# Reshaping a minibinder for a Bifidobacterium ABC transporter protein

The target is an ABC transporter ATP-binding protein from Bifidobacterium, possibly just one domain of it.

Target sequence: MDFNVNDWLGDWISFEHLINNHDPNLDRAWKDSTKAMRSKPLFAIMMLGDARRFWAKACKTSGKEWRFRIGGWHIEQPSAVGDDDAVAGFNLTWLDEKRTPITTHEYRLDHVHDKGLEGKPCYVFHASDAGASDPFAVLIAMEPMPERSALRHGGLLSHLHFQYASDEGELIKGTGKQATLRHRMWYPTMCAAEGTLLDQCNIVRALHHLQAWRELPVPSSD

Starting minibinder: MATLEELLQKFKKAFVKYVSEEDREQAEFVMDHIIGQEAGRGTEELTKEEIEEFISINKAMIKVLKKDDSDKAKEAIAALKEIIEFLEKLLKEK

Predicted complex (target, then binder):
């Protein structure tokens, strides 16, 4: 797993925003997802009988140290750092649910944590410019999957899971090979923002093993 | 004495064996979610209401599984009963 900043650059919108967006097409995608889930009674029971409610609980962007919703990210190339080569990292602006800037940090890749989100490898970034109590000082994130270019080739909208805290110890317990996430089912998720409403609906549908729509079922109003 | 996480991992294995091959990835994902929510913070952080809700969910799953006489269903039911017993003890201690 090699960090490639180009997979991160640009705008991201939180999946929680998609969960809370009540456009008729998104409502339909979630309704279809709930119906598909309910066809398997054990999964329906485990997932609280409502796909939207299940993912809202797992994908909420608020946490212990930042109690408000996060609407997305804006990510740019890292600033120049002395005479040395490019640093593995980026400048990330955290956006609130109105997409107004909360804060901007320069993140640097510290290491890869092999048993991260969903048991998959994730990057551990540290903000080089954050104070010790800053709730965004540490960022753990999966590699964007699929890569952002996949959408242009008929692929799924790029998305990734992440976590954040003021200190790595708030997210990871233990050291070395035995290190594990403290909050294994906290899955705040970013989706690439360049996707259309159709692309957003199709990530919801794909998550529940439904066939992608070729066009929106409910025409947009004026 | 087994921990809640160990009991949930035992049920996870039984449930993954119970479901069809096409559902195994989803079963693992959902079970990892439940394990993280119910055991990942430590049992002392669970409220009475959360414990009661989880007992109810496990009982509802047993009700569905009882309709299937297979050995795989019986194994899954036995694991759920261990979880319910643990949770009922935990509830009394709150």
């Amino acid at each position: 797993m090699d960090f490639n900043v180009n997979d991160w650059l640009g705008d991201w919108i939180s999946f929680e925003h998609l969960i809370n967006n009540h456009d008729p097409n998104l409502d339909r995608a979630w309704k279809d997802s709930t119906k598909a889930m309910r066809s398997k009674p054990l999964f329906a029971i485990m997932m609280l009988g409502d796909a939207r409610r299940f993912w809202a609980k797992a994908c909420k962007t608020s946490g212990k140290e930042w109690r408000f919703r996060i609407g997305g990210w804006h990510i740019e190339q890292p600033s120049a750092v002395g005479d040395d080569d490019a640093v593995a990292g980026f400048n990330l602006t955290w956006l609130d649910e109105k997409r107004t800037p909360i804060t901007t940090h320069e993140y640097r890749l510290d290491h890869v944590h092999d048993k991260g989100l969903e048991g998959k490898p994730c990057y551990v970034f540290h903000a080089s410019d954050a104070g010790a109590s800053d709730p965004f000082a540490v960022l753990i994130a999966m590699e964007p999957m699929p890569e952002r270019s996949a959408l242009r080739h008929g692929g799924l909208l790029s998305h990734l899971h992440f976590q954040y805290a003021s200190d790595e110890g708030e997210l990871i317990k233990g050291t070395g090979k035995q290190a594990t996430l403290r909050h294994r089912m906290w899955y705040p998720t970013m989706c690439a923002a360049e996707g259309t409403l159709l692309d957003q609906c199709n990530i919801v549908r794909a998550l529940h093993h439904l066939q992608a729509w070729r066009e929106l079922p409910v025409p947009s109003s004026d | 004495m087994a921990t809640l996480e160990e009991l949930l991992q035992k049920f996870k294995k039984a449930f993954v064996k119970y479901v069809s091959e096409e559902d195994r990835e989803q079963a693992e994902f959902v079970m990892d979610h439940i394990i993280g929510q119910e055991a990942g913070r430590g049992t002392e952080e669970l409220t009475k209401e959360e414990i009661e809700e989880f007992i109810s969910i496990n009982k509802a799953m047993i009700k569905v599984l009882k309709k299937d006489d297979s050995d795989k269903a019986k194994e899954a039911i036995a694991a759920l009963k261990e979880i319910i017993e643990f949770l009922e003890k935990l509830l009394k201690e709150k």

All structures and changes in binding described here come from computation, not from measurement.

## The patch around the target's L42 and F43

The first candidate swaps the binder's Q to R at position 26 and L to D at position 65. Q26 rests against the target's F43, and L65 against its L42. The pair is predicted to be harmful. R26 still meets F43, but D65 only grazes L42, and a carboxylate is plausibly a poor neighbor for leucine. The starting design remains the incumbent, the best design so far, on which each candidate is built.

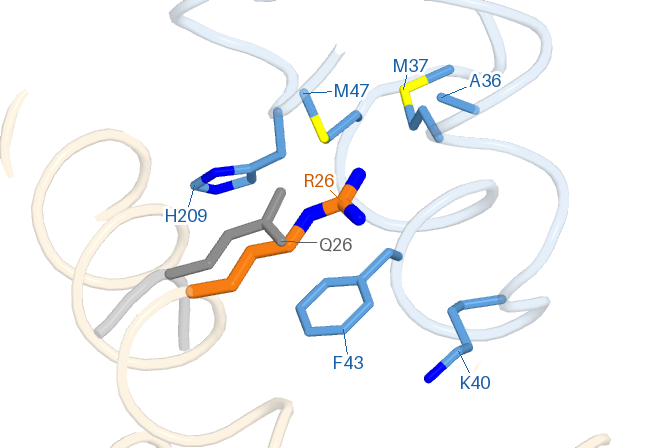
Q to R at position 26, with the old side chain gray, the new one orange and target residues, including K40, F43 and M47, blue. Each close-up shows one of several predicted models, with close polar atoms joined by dashes; some don't hold up in repeat predictions, and the text doesn't count them.

Next come Q to N at position 26, I to L at position 34 and G in place of M at position 61. Q26 touches the target's F43, I34 its M46, and M61 its L42, I45 and M46. The result is a predicted loss, with no reliable placement of the binder. Glycine may both empty a hydrophobic contact and loosen helix 3.

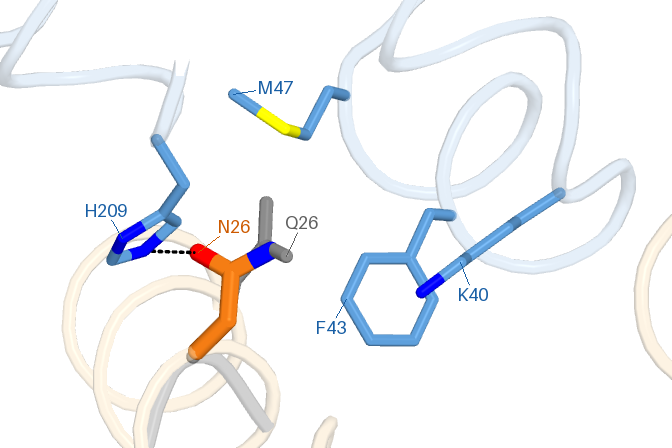
Q to N at position 26, beside the target's K40, F43 and M47.

Another candidate makes D to Q at position 23, Q to V at position 26 and V to M at position 64. D23 forms a salt bridge with the target's K40 and, like Q26, lies against its F43; V64 meets its P41 and L42. This set is predicted to be very harmful. The binding geometry becomes uncertain, so contacts cannot identify the cause.

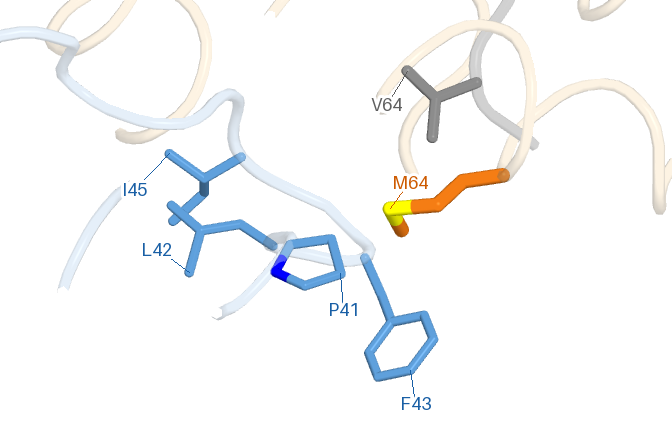
V to M at position 64, near the target's P41, L42 and I45.

The binder's F15 nestles among the target's L42, F43 and M46, while L65 adjoins that same leucine. Swapping F to Y at position 15 and L to I at position 65 gives a large predicted loss. No dependable pose emerges. Tyrosine's hydroxyl may be hard to accommodate in such oily surroundings, although isoleucine could contribute too.

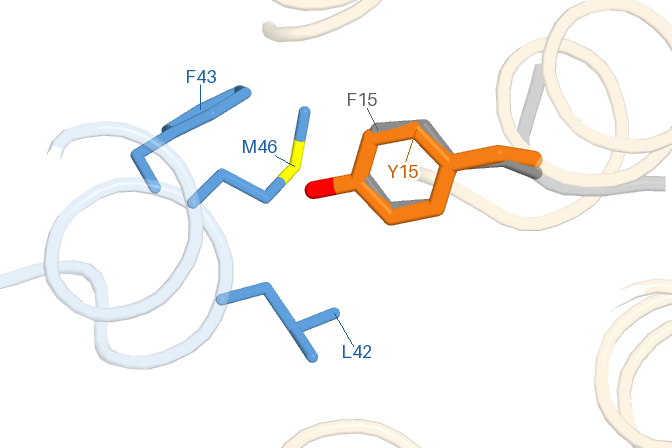
F to Y at position 15, among the target's L42, F43 and M46.

F to D at position 15 now comes with F to W at position 11 and E to W at position 53. Beside F15's hydrophobic contacts, F11 just brushes the target's M46, and E53 its L48 and R53. Again the predicted loss is large and the pose unresolved. Burying a charge at position 15 is a likely cost, but the tryptophans cannot be cleared.

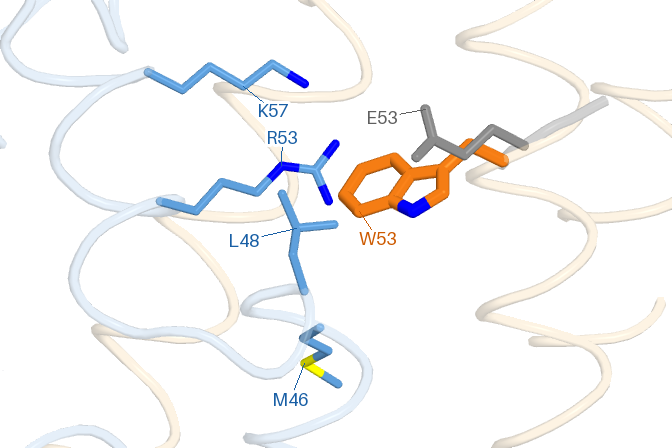
E to W at position 53, laid onto the earlier design's pose near the target's L48, R53 and K57.

## Along the binder's second helix

The binder's Q37 leans on the target's K57, while E38 has no lasting partner. Q to M at position 37 and E to Y at position 38 are together predicted to be helpful. M37 spreads across the target's F54, K57 and A58, whereas Y38 only skims K57. Methionine's flexible, nonpolar chain probably suits the ring, the methyl group and the lysine's hydrocarbon stem. Both swaps enter the incumbent.

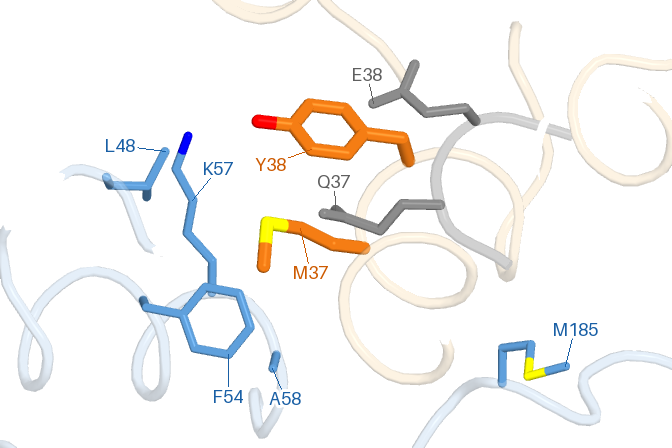
Q to M at position 37 and E to Y at position 38, by the target's F54, K57 and A58.

The next swaps are F to S at position 15, in the hydrophobic cluster, and I to T at position 35, which touches the target's M185. A predicted loss follows. S15 keeps only a faint contact with the target's M46, and T35 has no stable partner. Both smaller, polar residues appear to give up useful nonpolar surface.

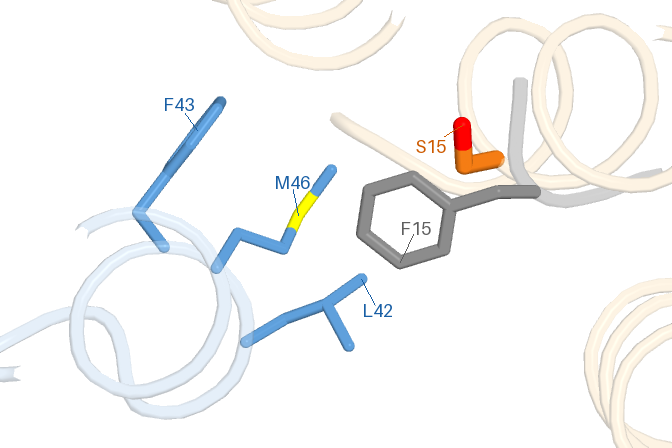
F to S at position 15, facing the target's L42, F43 and M46.

A to L at position 2, Q to Y at position 26 and E to R at position 28 arrive together. Of the old residues, only Q26 steadily touches the target, at F43. This candidate is a predicted gain and becomes the incumbent. Y26 reaches the target's F43, M47, L156, L207 and H208, while L2 and R28 stay out of contact. An aromatic ring bridging these residues is the likeliest explanation, though the swap is not tested alone.

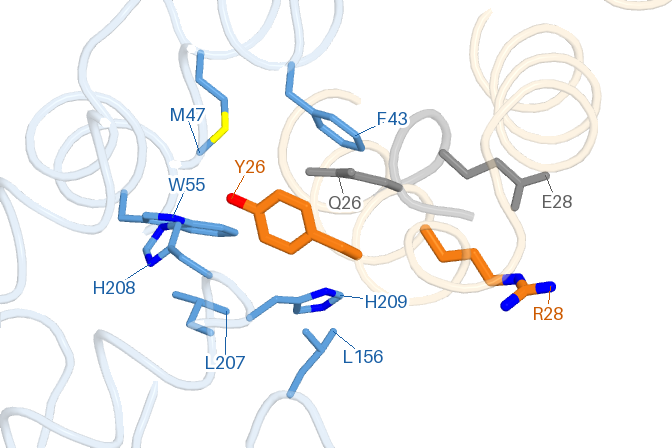
Q to Y at position 26 and E to R at position 28, with the target's F43, M47, L156, L207 and H208.

Y to W at position 26 alters that ring, alongside F to V at position 29 and V to M at position 64. F29 lies against the target's W55, L156, H159 and L207, and V64 against its P41 and L42. The combination is predicted to be harmless but no better, so the incumbent stays. W26 retains only the target's F43 and V29 only its W55, while M64 adds its I45. Gains and losses may offset each other; the contacts do not settle it.

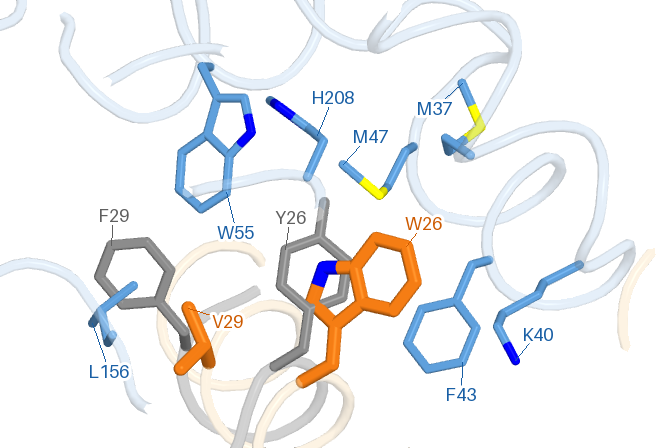
Y to W at position 26 and F to V at position 29, near the target's F43, M47 and W55.

## The target's E118 and M185, and the surrounding surface

The binder's D32 sits near the target's like-charged E118, G36 scarcely reaches its M185, and M61 covers its L42, I45 and M46. The candidate makes D to N at position 32, G to Q at position 36 and M to L at position 61. These swaps are predicted to be helpful, and all are carried forward. N32 hydrogen-bonds to E118, Q36 settles against M185, and L61 keeps methionine's partners. The binder's R41 also gains a salt bridge to the target's E65. Relieved repulsion, added contact and a steadier helix without glycine could each contribute.

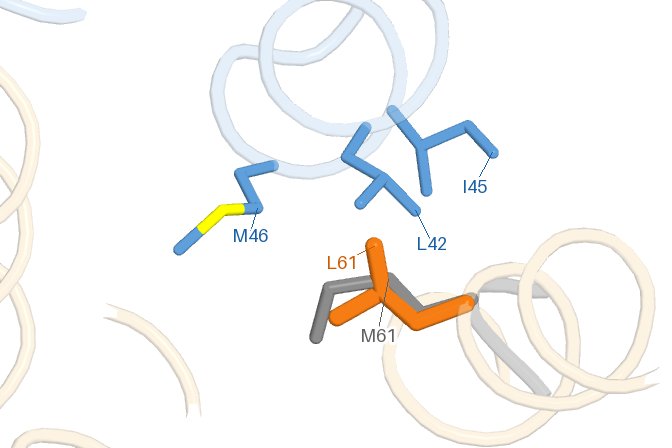
M to L at position 61, against the target's L42, I45 and M46.

A to S at position 27, Q to R at position 36 and M to I at position 37 follow. A27 touches the target's F43, Q36 its M185, and M37 its F54, K57, A58 and T61. The predicted loss is large. R36 forms a salt bridge with the target's E118, but the binder's K12 loses its own, and Y26 loses a hydrogen bond to the target's H208. I37 misses T61, and S27 brings a hydroxyl against F43. The new ion pair may merely replace an old one while the fit suffers elsewhere.

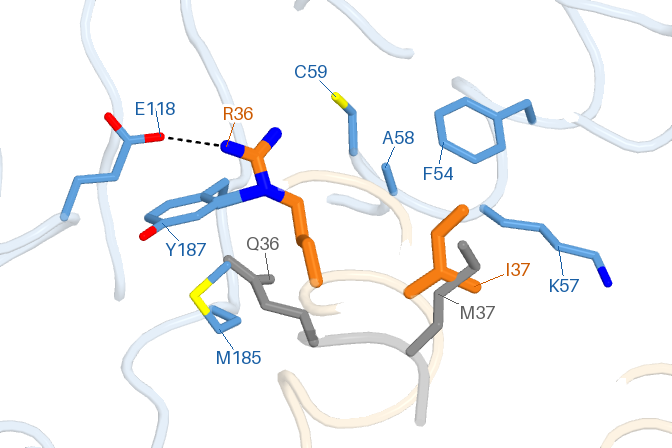
Q to R at position 36 and M to I at position 37, with the target's F54, K57, E118 and M185.

This candidate combines F to I at position 15, Q to H at position 36 and A to G at position 60. F15 fills the hydrophobic cluster, Q36 meets the target's M185, and A60 its I45. It is predicted to be harmful. H36 holds on to M185, but I15 hardly reaches the target's L42 and G60 only brushes I45. Nonpolar character alone seems insufficient at position 15 without phenylalanine's reach.

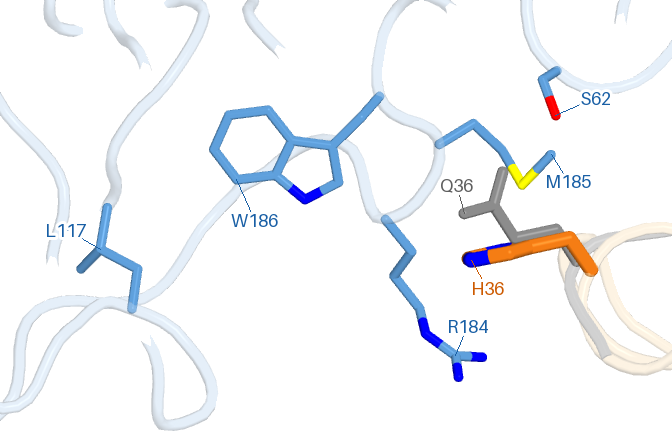
Q to H at position 36, near the target's L117, R184 and M185.

The binder's E5 and D23 form salt bridges with the target's R184 and K40 respectively, and I34 touches its M46 and F54. E to Y at position 5, D to M at position 23 and I to A at position 34 bring no clear predicted gain or loss. Y5 lies along R184, M23 contacts the target's K40, F43 and H209, and A34 largely withdraws. Nonpolar contact can apparently stand in for these salt bridges. The incumbent stays.

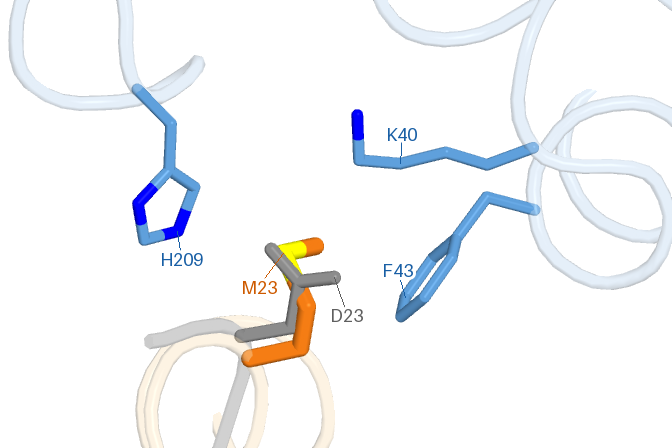
D to M at position 23, beside the target's K40, F43 and H209.

## The binder's contacts with the target's W55, I45 and nearby residues

L to A at position 8 joins F to T at position 29 and A to G at position 60. L8 has no steady target partner, F29 now touches the target's W55, T189 and L207, and A60 its I45. The set is predicted to be harmless, without displacing the incumbent. T29 keeps only W55, suggesting that the ring is dispensable. G60's tolerance here also points toward position 15 or 36 in the earlier loss that included it.

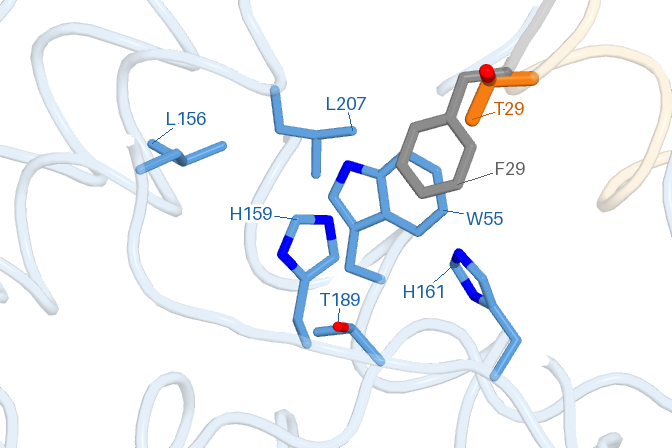
F to T at position 29, near the target's W55, T189 and L207.

Next are D to E at position 23, F to Y at position 29 and V to A at position 64. The old residues engage, respectively, the target's K40 and F43, its W55, T189 and L207, and its L42 and I45. Predicted binding is essentially unchanged, as is the incumbent. E23 preserves the salt bridge, Y29 retains W55 and L207, and A64 makes only light contact. These positions seem to have some latitude.

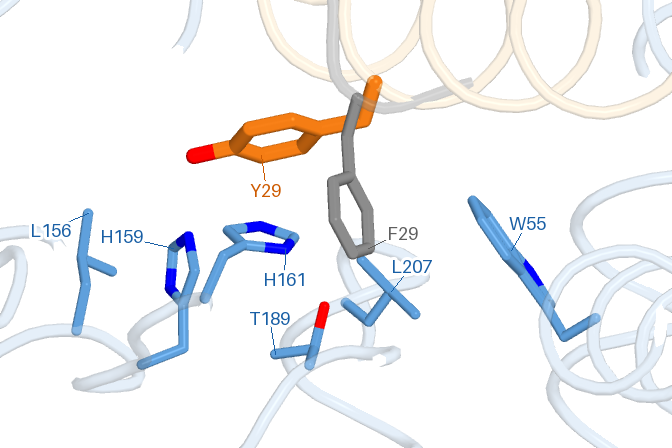
F to Y at position 29, with the target's W55, T189 and L207.

N32 hydrogen-bonds to the target's E118, Q36 rests on its M185, and L65 on its L42. N to S at position 32, Q to F at position 36 and L to T at position 65 are predicted to be neutral and are not kept. S32 preserves the hydrogen bond, F36 adds the target's L117, and T65 nearly lets go of L42. A small, uncharged donor probably suffices at position 32.

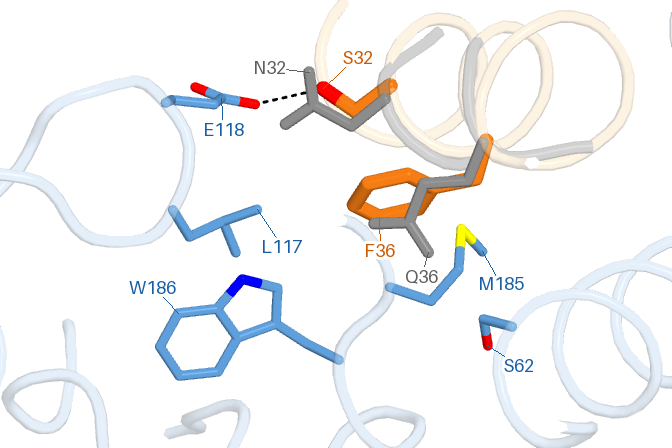
Q to F at position 36 and N to S at position 32, by the target's L117, E118 and M185.

## From the target's F43 across to M185

The swaps here are F to N at position 11, E to P at position 22 and A to T at position 27. F11 now lies against the target's M46, E22 grazes its K40 and H209, and A27 meets its F43. A large predicted loss results, and the binder shifts. N11 and P22 make no steady contact; T27 still touches F43, but the binder's F15 no longer does. Crowding by threonine, the missing ring or proline's effect on the helix could be responsible.

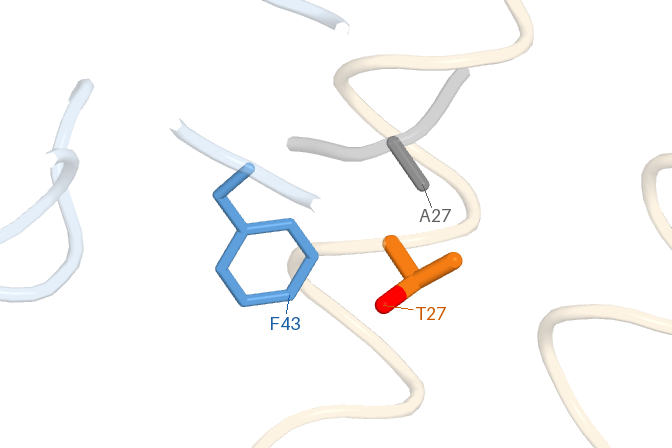
A to T at position 27, against the target's F43.

Q to V at position 36, A to Y at position 39 and I to M at position 57 make up another candidate. Q36 contacts the target's M185, A39 faintly its R184, and I57 its I45 and L48. They are predicted to be very harmful. V36 touches the target's M185 and Y187, Y39 finds no partner, and M57 moves to its M46. The salt bridge from the binder's R41 to the target's E65 disappears. Valine's weak helix preference may matter, but the contacts do not fully explain so large a drop.

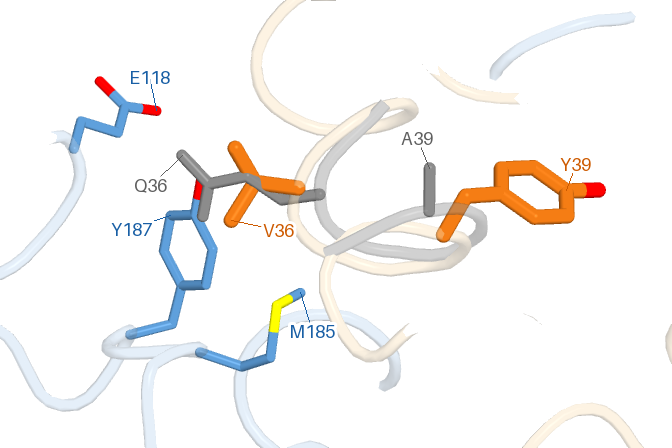
Q to V at position 36 and A to Y at position 39, with the old binder laid onto the new pose near the target's E118, M185 and Y187.

## What this target wants from a binder

The best design is the incumbent carrying L2, Y26, R28, N32, Q36, M37, Y38 and L61. It is a large predicted gain over the start, with a confidently modelled interface.

Final minibinder: MLTLEELLQKFKKAFVKYVSEEDREYARFVMNHIIQMYAGRGTEELTKEEIEEFISINKALIKVLKKDDSDKAKEAIAALKEIIEFLEKLLKEK

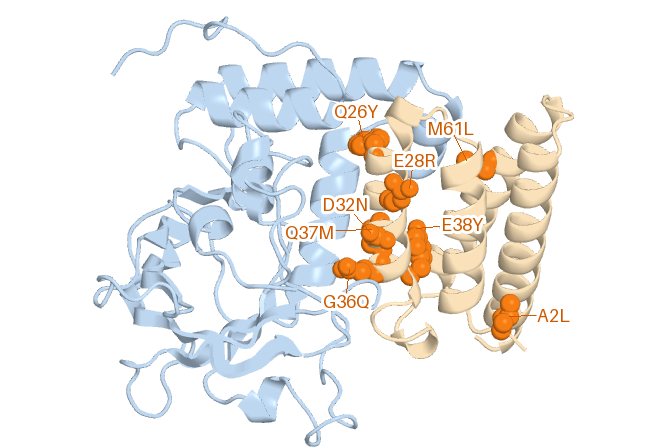
The final complex, with the target pale blue, the binder pale orange and side chains that differ from the start as orange spheres.

The predictions favor hydrophobic coverage of the target's L42, F43, I45 and M46, through the binder's F11, F15, I57 and a leucine or methionine at position 61, with a small alanine at position 27. Along helix 2 they favor an aromatic residue at position 26, with tyrosine reaching the target's L207 and H208, and methionine at position 37 against its F54, K57 and A58. An uncharged hydrogen-bond donor at position 32 suits the target's E118, and glutamine or phenylalanine at position 36 suits its M185. Binder positions 5, 23, 29 and 64 appear more forgiving.

Every candidate that replaces the binder's F11, F15 or A27 is a predicted loss, so these are best left alone. Glycine at position 61, arginine or valine at position 36, and an acidic residue facing the target's E118 also look unfavorable. Because the swaps always come in groups, each of these preferences is an inference.